The target is a DUF4440 domain-containing protein from Alphaproteobacteria: MRAYQIVPIIVIALALPASAQQSDRSLRHQIESVVSSYAENFNKQNASGIAGLYTKDGVLVSPAGPEKSVEQYYQNAFKTGFNHQDIALEDVSSLGPDAAISMGEVRISGRSQNGSVLEANGRWTAVEVREGGAWKIRLLTAFPTGQAPTAVPSSGAPK

The starting design is a 92-residue minibinder: MEELIREIIRVFRELAEKSADAYGLSPEQREEYRRDVAEINRLADEGDERVVARIREFYDKNPSYFFFGPMDLPAELLDLLIKYEALKAAAQ

Predicted complex (target, then binder):
Amino acid sequence: MRAYQIVPIIVIALALPASAQQSDRSLRHQIESVVSSYAENFNKQNASGIAGLYTKDGVLVSPAGPEKSVEQYYQNAFKTGFNHQDIALEDVSSLGPDAAISMGEVRISGRSQNGSVLEANGRWTAVEVREGGAWKIRLLTAFPTGQAPTAVPSSGAPK
Amino acid sequence: MEELIREIIRVFRELAEKSADAYGLSPEQREEYRRDVAEINRLADEGDERVVARIREFYDKNPSYFFFGPMDLPAELLDLLIKYEALKAAAQ
Repeated sequence: MRAYQIVPIIVIALALPASAQQSDRSLRHQIESVVSSYAENFNKQNASGIAGLYTKDGVLVSPAGPEKSVEQYYQNAFKTGFNHQDIALEDVSSLGPDAAISMGEVRISGRSQNGSVLEANGRWTAVEVREGGAWKIRLLTAFPTGQAPTAVPSSGAPK
Repeated sequence: MEELIREIIRVFRELAEKSADAYGLSPEQREEYRRDVAEINRLADEGDERVVARIREFYDKNPSYFFFGPMDLPAELLDLLIKYEALKAAAQ
């Protein structure tokens, strides 16, 4: 007769999901930090600070196409009166240890030279990569949503 | 002065052309935008002295959607408008 050894199968409880879950939270938080820095620099009108969040070869794409200079784009936006940005991060997905995609919404506001309220709403998508140990924007595409601006000329009845 | 006016019209026309399909405008807003551009172009073609004032009104009315467009053009247009207005004030 064959051996009757009951070999207990040692069930090795591997903590596989915990490591992956912690990486996803860490990625989300790191991308949230990039988004926060972007808004902070915009709200301080720090165009070079915004450009510093891009990789050396990073590109901002508007509906007019790729922008030649991120810094100059925002210097021009600030000159026209935009001065505040609220950015919502909706989703972050890993493309590997050194790459991610993200997307969300943005509200931009300001005041024109004649005192009129500026408001624009849009959506954005981004590719982030690690550059020198930091997460940076390799590609950002932004476009307006279908909402019309509600620049009320004079009385500006707030809600 | 004439050269500055010509430059303002040139930058306006380029801005208007590149923003003709401005995303985020309703059909009504897009039609108003096109009507305003057509009026300004007519004034420019006729040599009407009020063309710059109409370009300024257009600029003040529509800046929100320029953010998602070629921001160098609205920034340049603003600089030119300010320069023209200052020279006009000093001459008058």

The site spans a target helix (Y73, N76, A77, K79, T80), strands (including I108, L118 to G122 and A142 to P144) and loops (including F82, Q113 and N114). The binder meets it mainly with its third and fourth helices. All structures and binding effects here are model predictions, so experiments might show something different. Each trial is compared with the parent, the best design so far.

The first trial, S26→A, gives a predicted loss. Binder S26 lies in a loop and has no steady target contact, and the alanine variant cannot be placed reliably on the target. The contacts do not explain why.

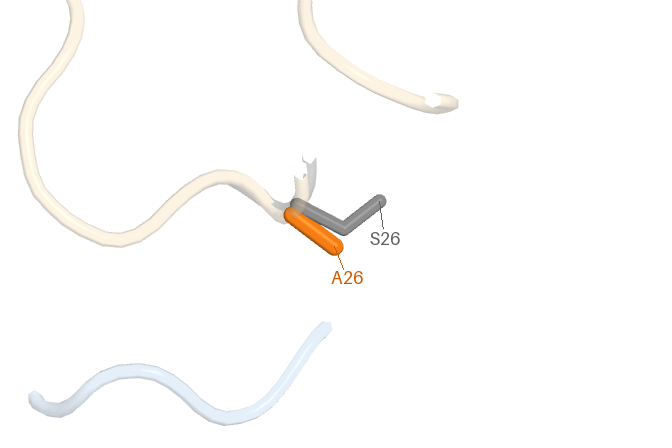
S26→A laid onto the parent's pose, with old side chains gray, new ones orange and target residues blue, though none is near enough to appear here. The close-ups each come from a single predicted structure, whose polar contacts are dashed; only those that persist from model to model count as bonds in the text.

With P74→R, predicted affinity falls. In helix 4, the proline grazes target T80, whereas the arginine brushes target A64, E67 and Y73. The binder shifts and makes new contacts, but its S64 loses a hydrogen bond to the backbone of target E119, and its F68 leaves target I108. The rearrangement seems to cost more than it returns.

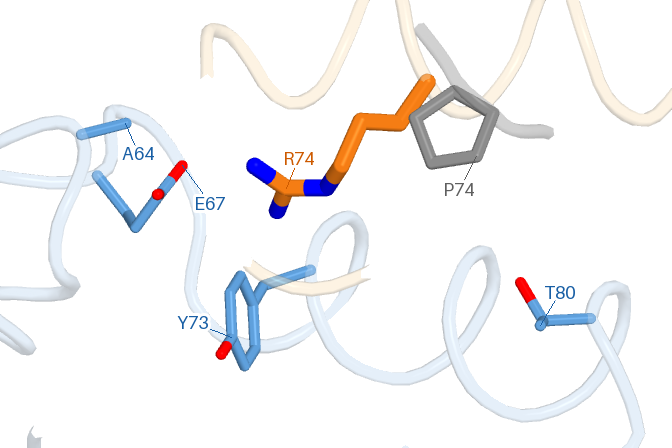
P74→R with target A64, E67, Y73 and T80.

Y59→W leaves predicted affinity about level. The larger ring turns a glancing contact between helix 3 and target T80 into real packing, to no evident benefit. The parent stays.

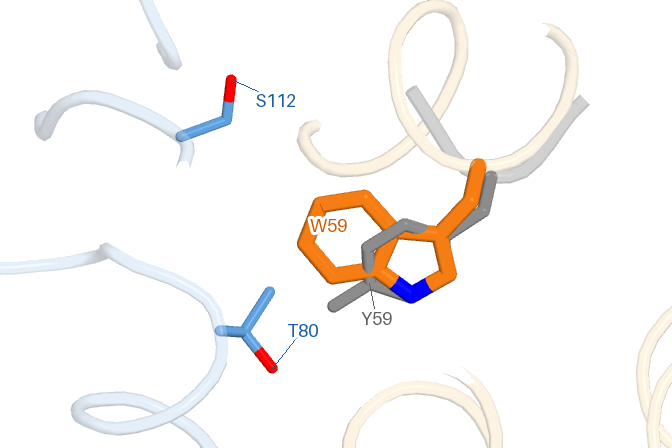
Y59→W with target T80 and S112.

S64→K + F67→R + F68→L brings a large predicted loss. In helix 3 of the parent, S64 bonds to the target backbone, F67 sits against target F42, A77, F82 and I108, and F68 lies across the strands around target A120 and F143. The variant has no reliable placement. Putting a charge in a nonpolar pocket and shrinking the neighboring side chain could both hurt, but their effects cannot be separated.

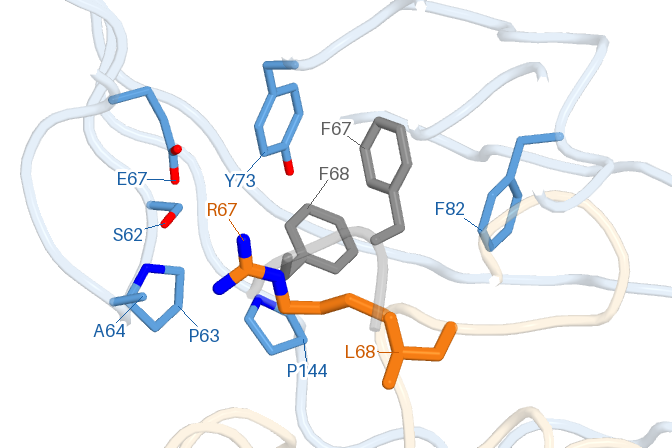
F68→L and F67→R laid onto the parent's pose, with target P63, Y73, F82 and P144.

Predicted affinity also falls sharply with Y65→R + M71→Q + D72→A, and the binding position becomes uncertain. Binder Y65 and D72 have little or no target contact, while M71 nestles against target Y73, N76, A77 and T80. A polar glutamine may suit that spot poorly, though any of the three could contribute.

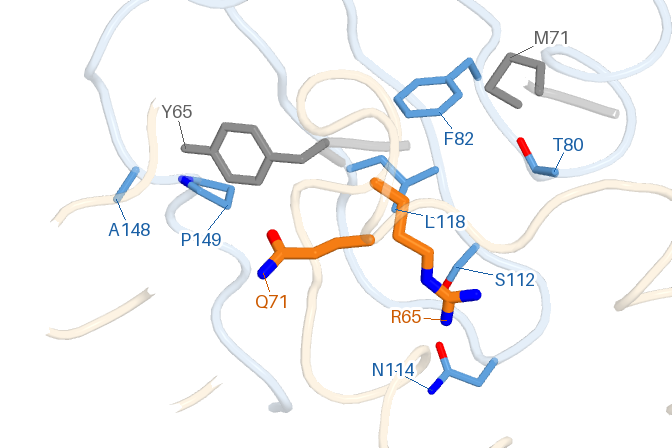
M71→Q and Y65→R laid onto the parent's pose, with target T80, F82, L118 and P149.

Y65→F yields a predicted gain and becomes the parent. Neither ring touches the target steadily from this helix 3 position, and binder D60 stops packing against target N114. The contacts offer no reason why removing the hydroxyl helps.

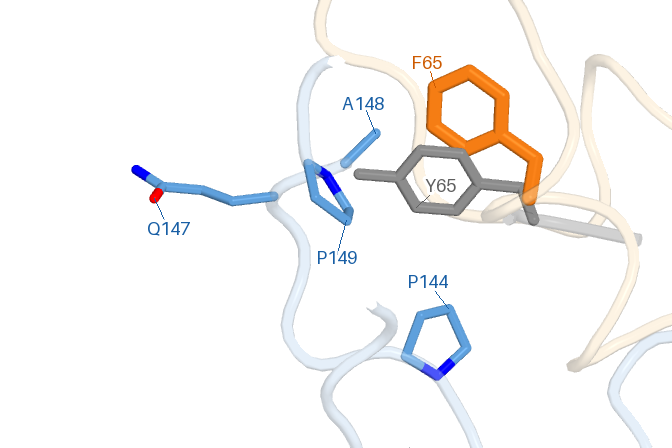
Y65→F with target P144, Q147, A148 and P149.

For K61→Y + S64→D + F68→M, the predicted loss is large. In the parent, K61 skims target A151, S64 rests on target P149, and F68 covers the strands. The variant finds no dependable position. Trading a flat ring for flexible methionine is a plausible cause, but it is not tested alone.

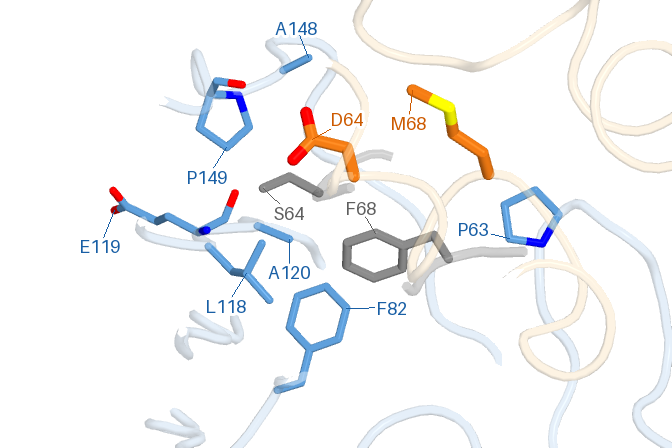
F68→M and S64→D laid onto the parent's pose, with target L118, E119, A120 and P149.

Tried on this parent, S26→A again lowers predicted affinity. Neither residue makes steady target contact, so the effect may be indirect, perhaps through the shape of the binder's loop.

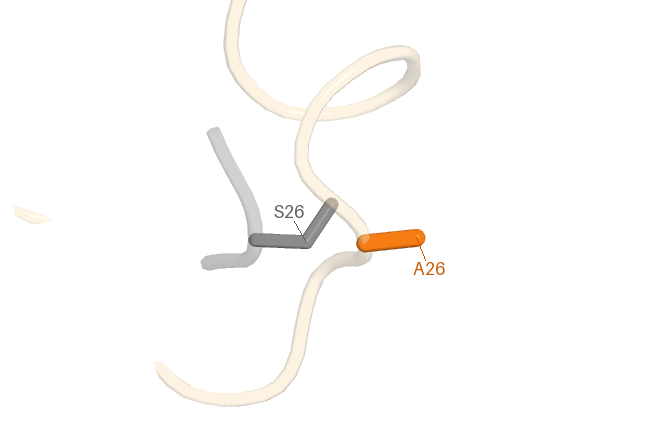
S26→A with the parent laid onto the new pose and no target residue near enough to draw.

S26→A + P63→L + F65→Y raises predicted affinity, and all three pass into the new parent. Binder P63 met only target L118, whereas leucine also reaches target T80 and F82. Binder A26 brushes target Q147 and A148, and the restored Y65 still lacks steady contact. Binder M71 gains target F82, and binder L78 gains target K79.

This sequence differs from the first trial's variant only by P63→L, which points to that substitution as the source of the gain. Leucine may help through its longer reach or by relieving helix 3 of a proline.

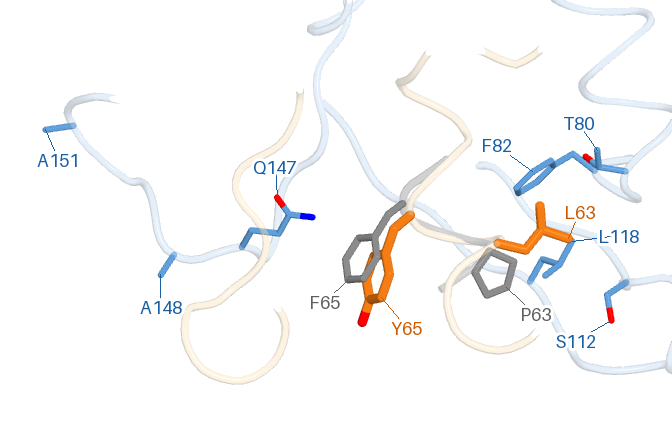
P63→L and F65→Y with target T80, F82, L118 and A148.

Y59→L makes no appreciable difference to predicted affinity and is not kept. The light touch on target T80 disappears, while binder L78 moves from target K79 to T80. Since tryptophan was also neutral, position 59 appears to contribute little.

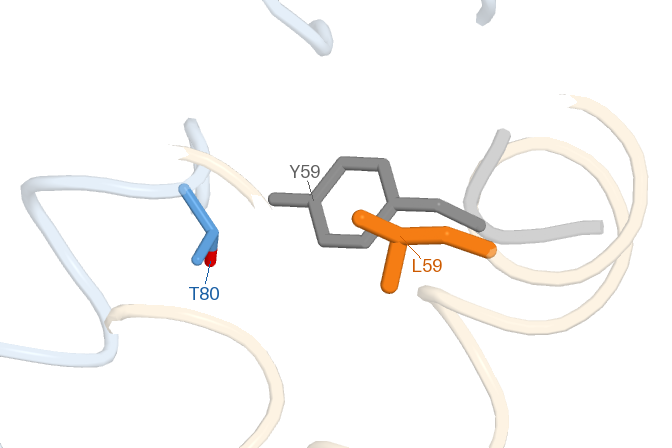
Y59→L with target T80.

A predicted loss follows A75→H. In helix 4, alanine fits against target N76, and histidine extends to target K79 as well. However, binder L78 and D79 lose their packing against that lysine, and binder L63 loses target T80. The bulky ring probably crowds out its neighbors.

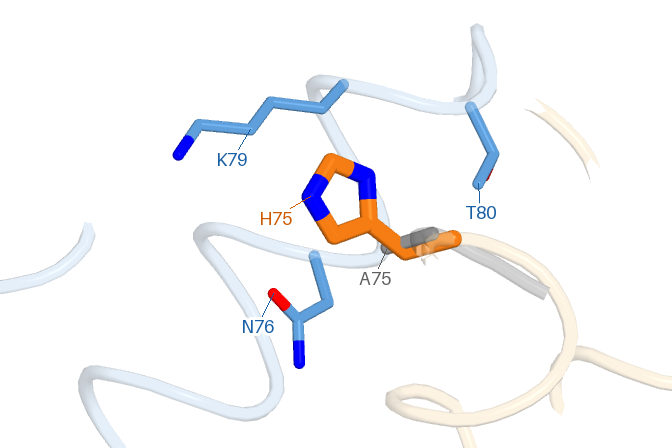
A75→H with target N76, K79 and T80.

Predicted affinity holds roughly steady with L63→E, so leucine stays. Glutamate gives up target T80 and F82, keeps target L118 and forms a hydrogen bond to target S112. Position 63 therefore need not be hydrophobic. A polar bond may substitute for packing, or simply lacking proline may be what matters.

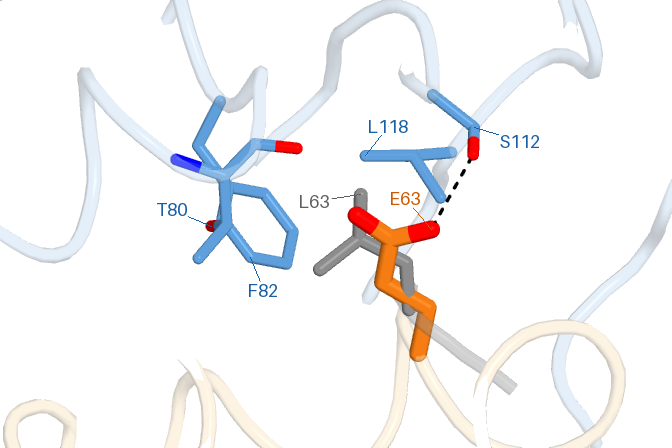
L63→E with target T80, F82, S112 and L118.

F68→H + A75→V + L78→D sends predicted affinity steeply down. Binder H68 makes backbone hydrogen bonds with target S62 and Y73 and keeps A142 and P144, but loses target I108, A120 to G122 and F143. Binder V75 reaches target K79, while D78 leaves it and only grazes target Q113. Binder D79 also stops packing on that lysine. Lost nonpolar contact is a likely cause, though no single substitution can be blamed.

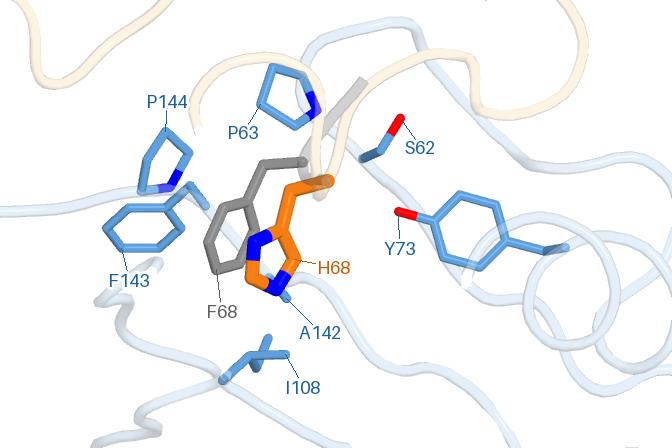
F68→H with target S62, Y73, I108, A142 and P144.

Y23→H + F67→Y + D79→Y produces another large predicted loss. In the parent, loop residue Y23 just reaches target P144, F67 occupies the nonpolar pocket, and D79 forms a salt bridge with target K79. The variant cannot be positioned with confidence. Burying a hydroxyl and removing the charge pair are both possible, unseparated causes.

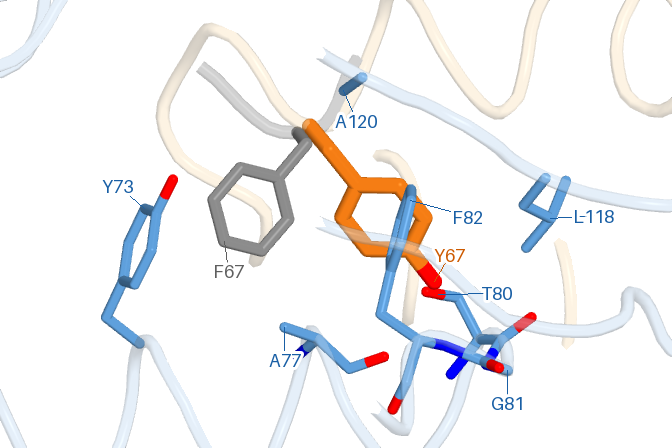
F67→Y laid onto the parent's pose, with target Y73, A77, F82 and A120.

With F67→V, predicted affinity rises, and the variant becomes the parent. Valine gives up target F42 and A77 but keeps F82 and I108, and its backbone now forms a hydrogen bond to target Y73. Binder L78 also gains target T80. A smaller nonpolar side chain may let the main chain settle where that bond can form.

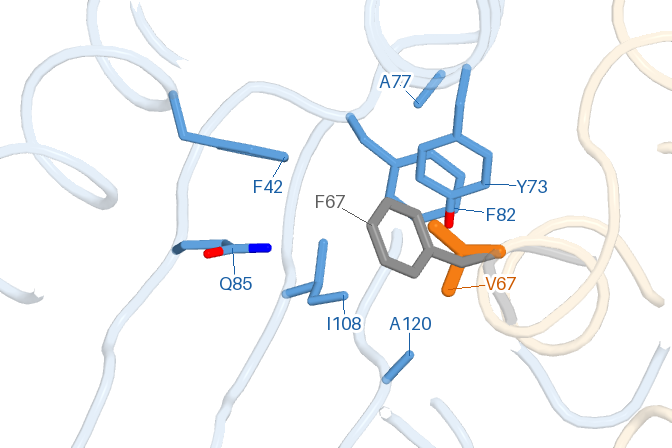
F67→V with target F42, Y73, A77, F82 and I108.

M71→G causes a large predicted loss. Methionine packs against target Y73, N76, A77, T80 and F82, whereas glycine only skims target E67 and Y73. Binder P70 also loses target A64, and binder L78 loses target Q113. Removing the side chain probably leaves a gap, and glycine may loosen helix 4 as well.

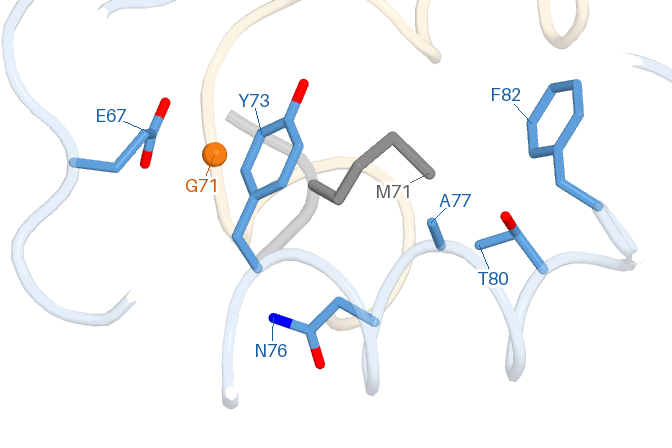
M71→G with target Y73, N76, A77, T80 and F82.

The best design carries S26→A + P63→L + F67→V, with a confidently modelled interface and a large predicted gain over the start: MEELIREIIRVFRELAEKSADAYGLAPEQREEYRRDVAEINRLADEGDERVVARIREFYDKNLSYFVFGPMDLPAELLDLLIKYEALKAAAQ

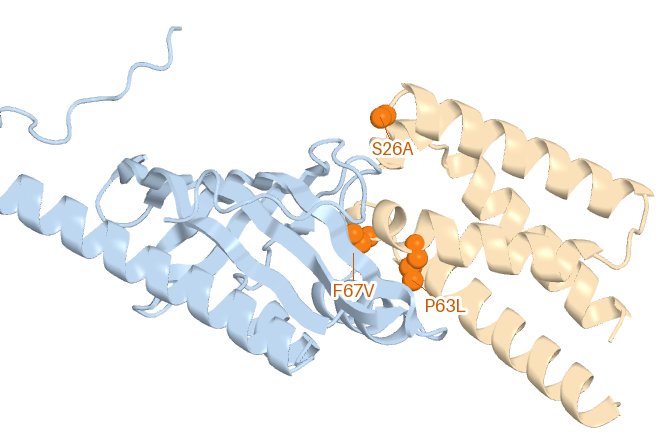
The final complex, with the target pale blue, the binder pale orange and side chains that differ from the start as orange spheres.

For this target, the predictions favor a nonpolar center built on binder positions 67, 68 and 71. Position 71 wants a long side chain such as methionine to lie between the target helix and target F82. Position 67 does better with compact valine than with phenylalanine. Position 68 is best left as phenylalanine across the target strands, although its replacements were only tried in combinations. At position 63, leucine and glutamate serve about equally, and leucine is favored over proline.

Around this center, the favored design keeps alanine at 75 beside target N76, a salt bridge from binder D79 to target K79, and hydrogen bonds from binder R56, D60 and S64 to target Q113, N114 and E119, respectively. Those polar links were never tested singly. The predictions argue against glycine at 71, arginine at 74 and a bulky ring at 75, and less certainly against polar or charged side chains in the center.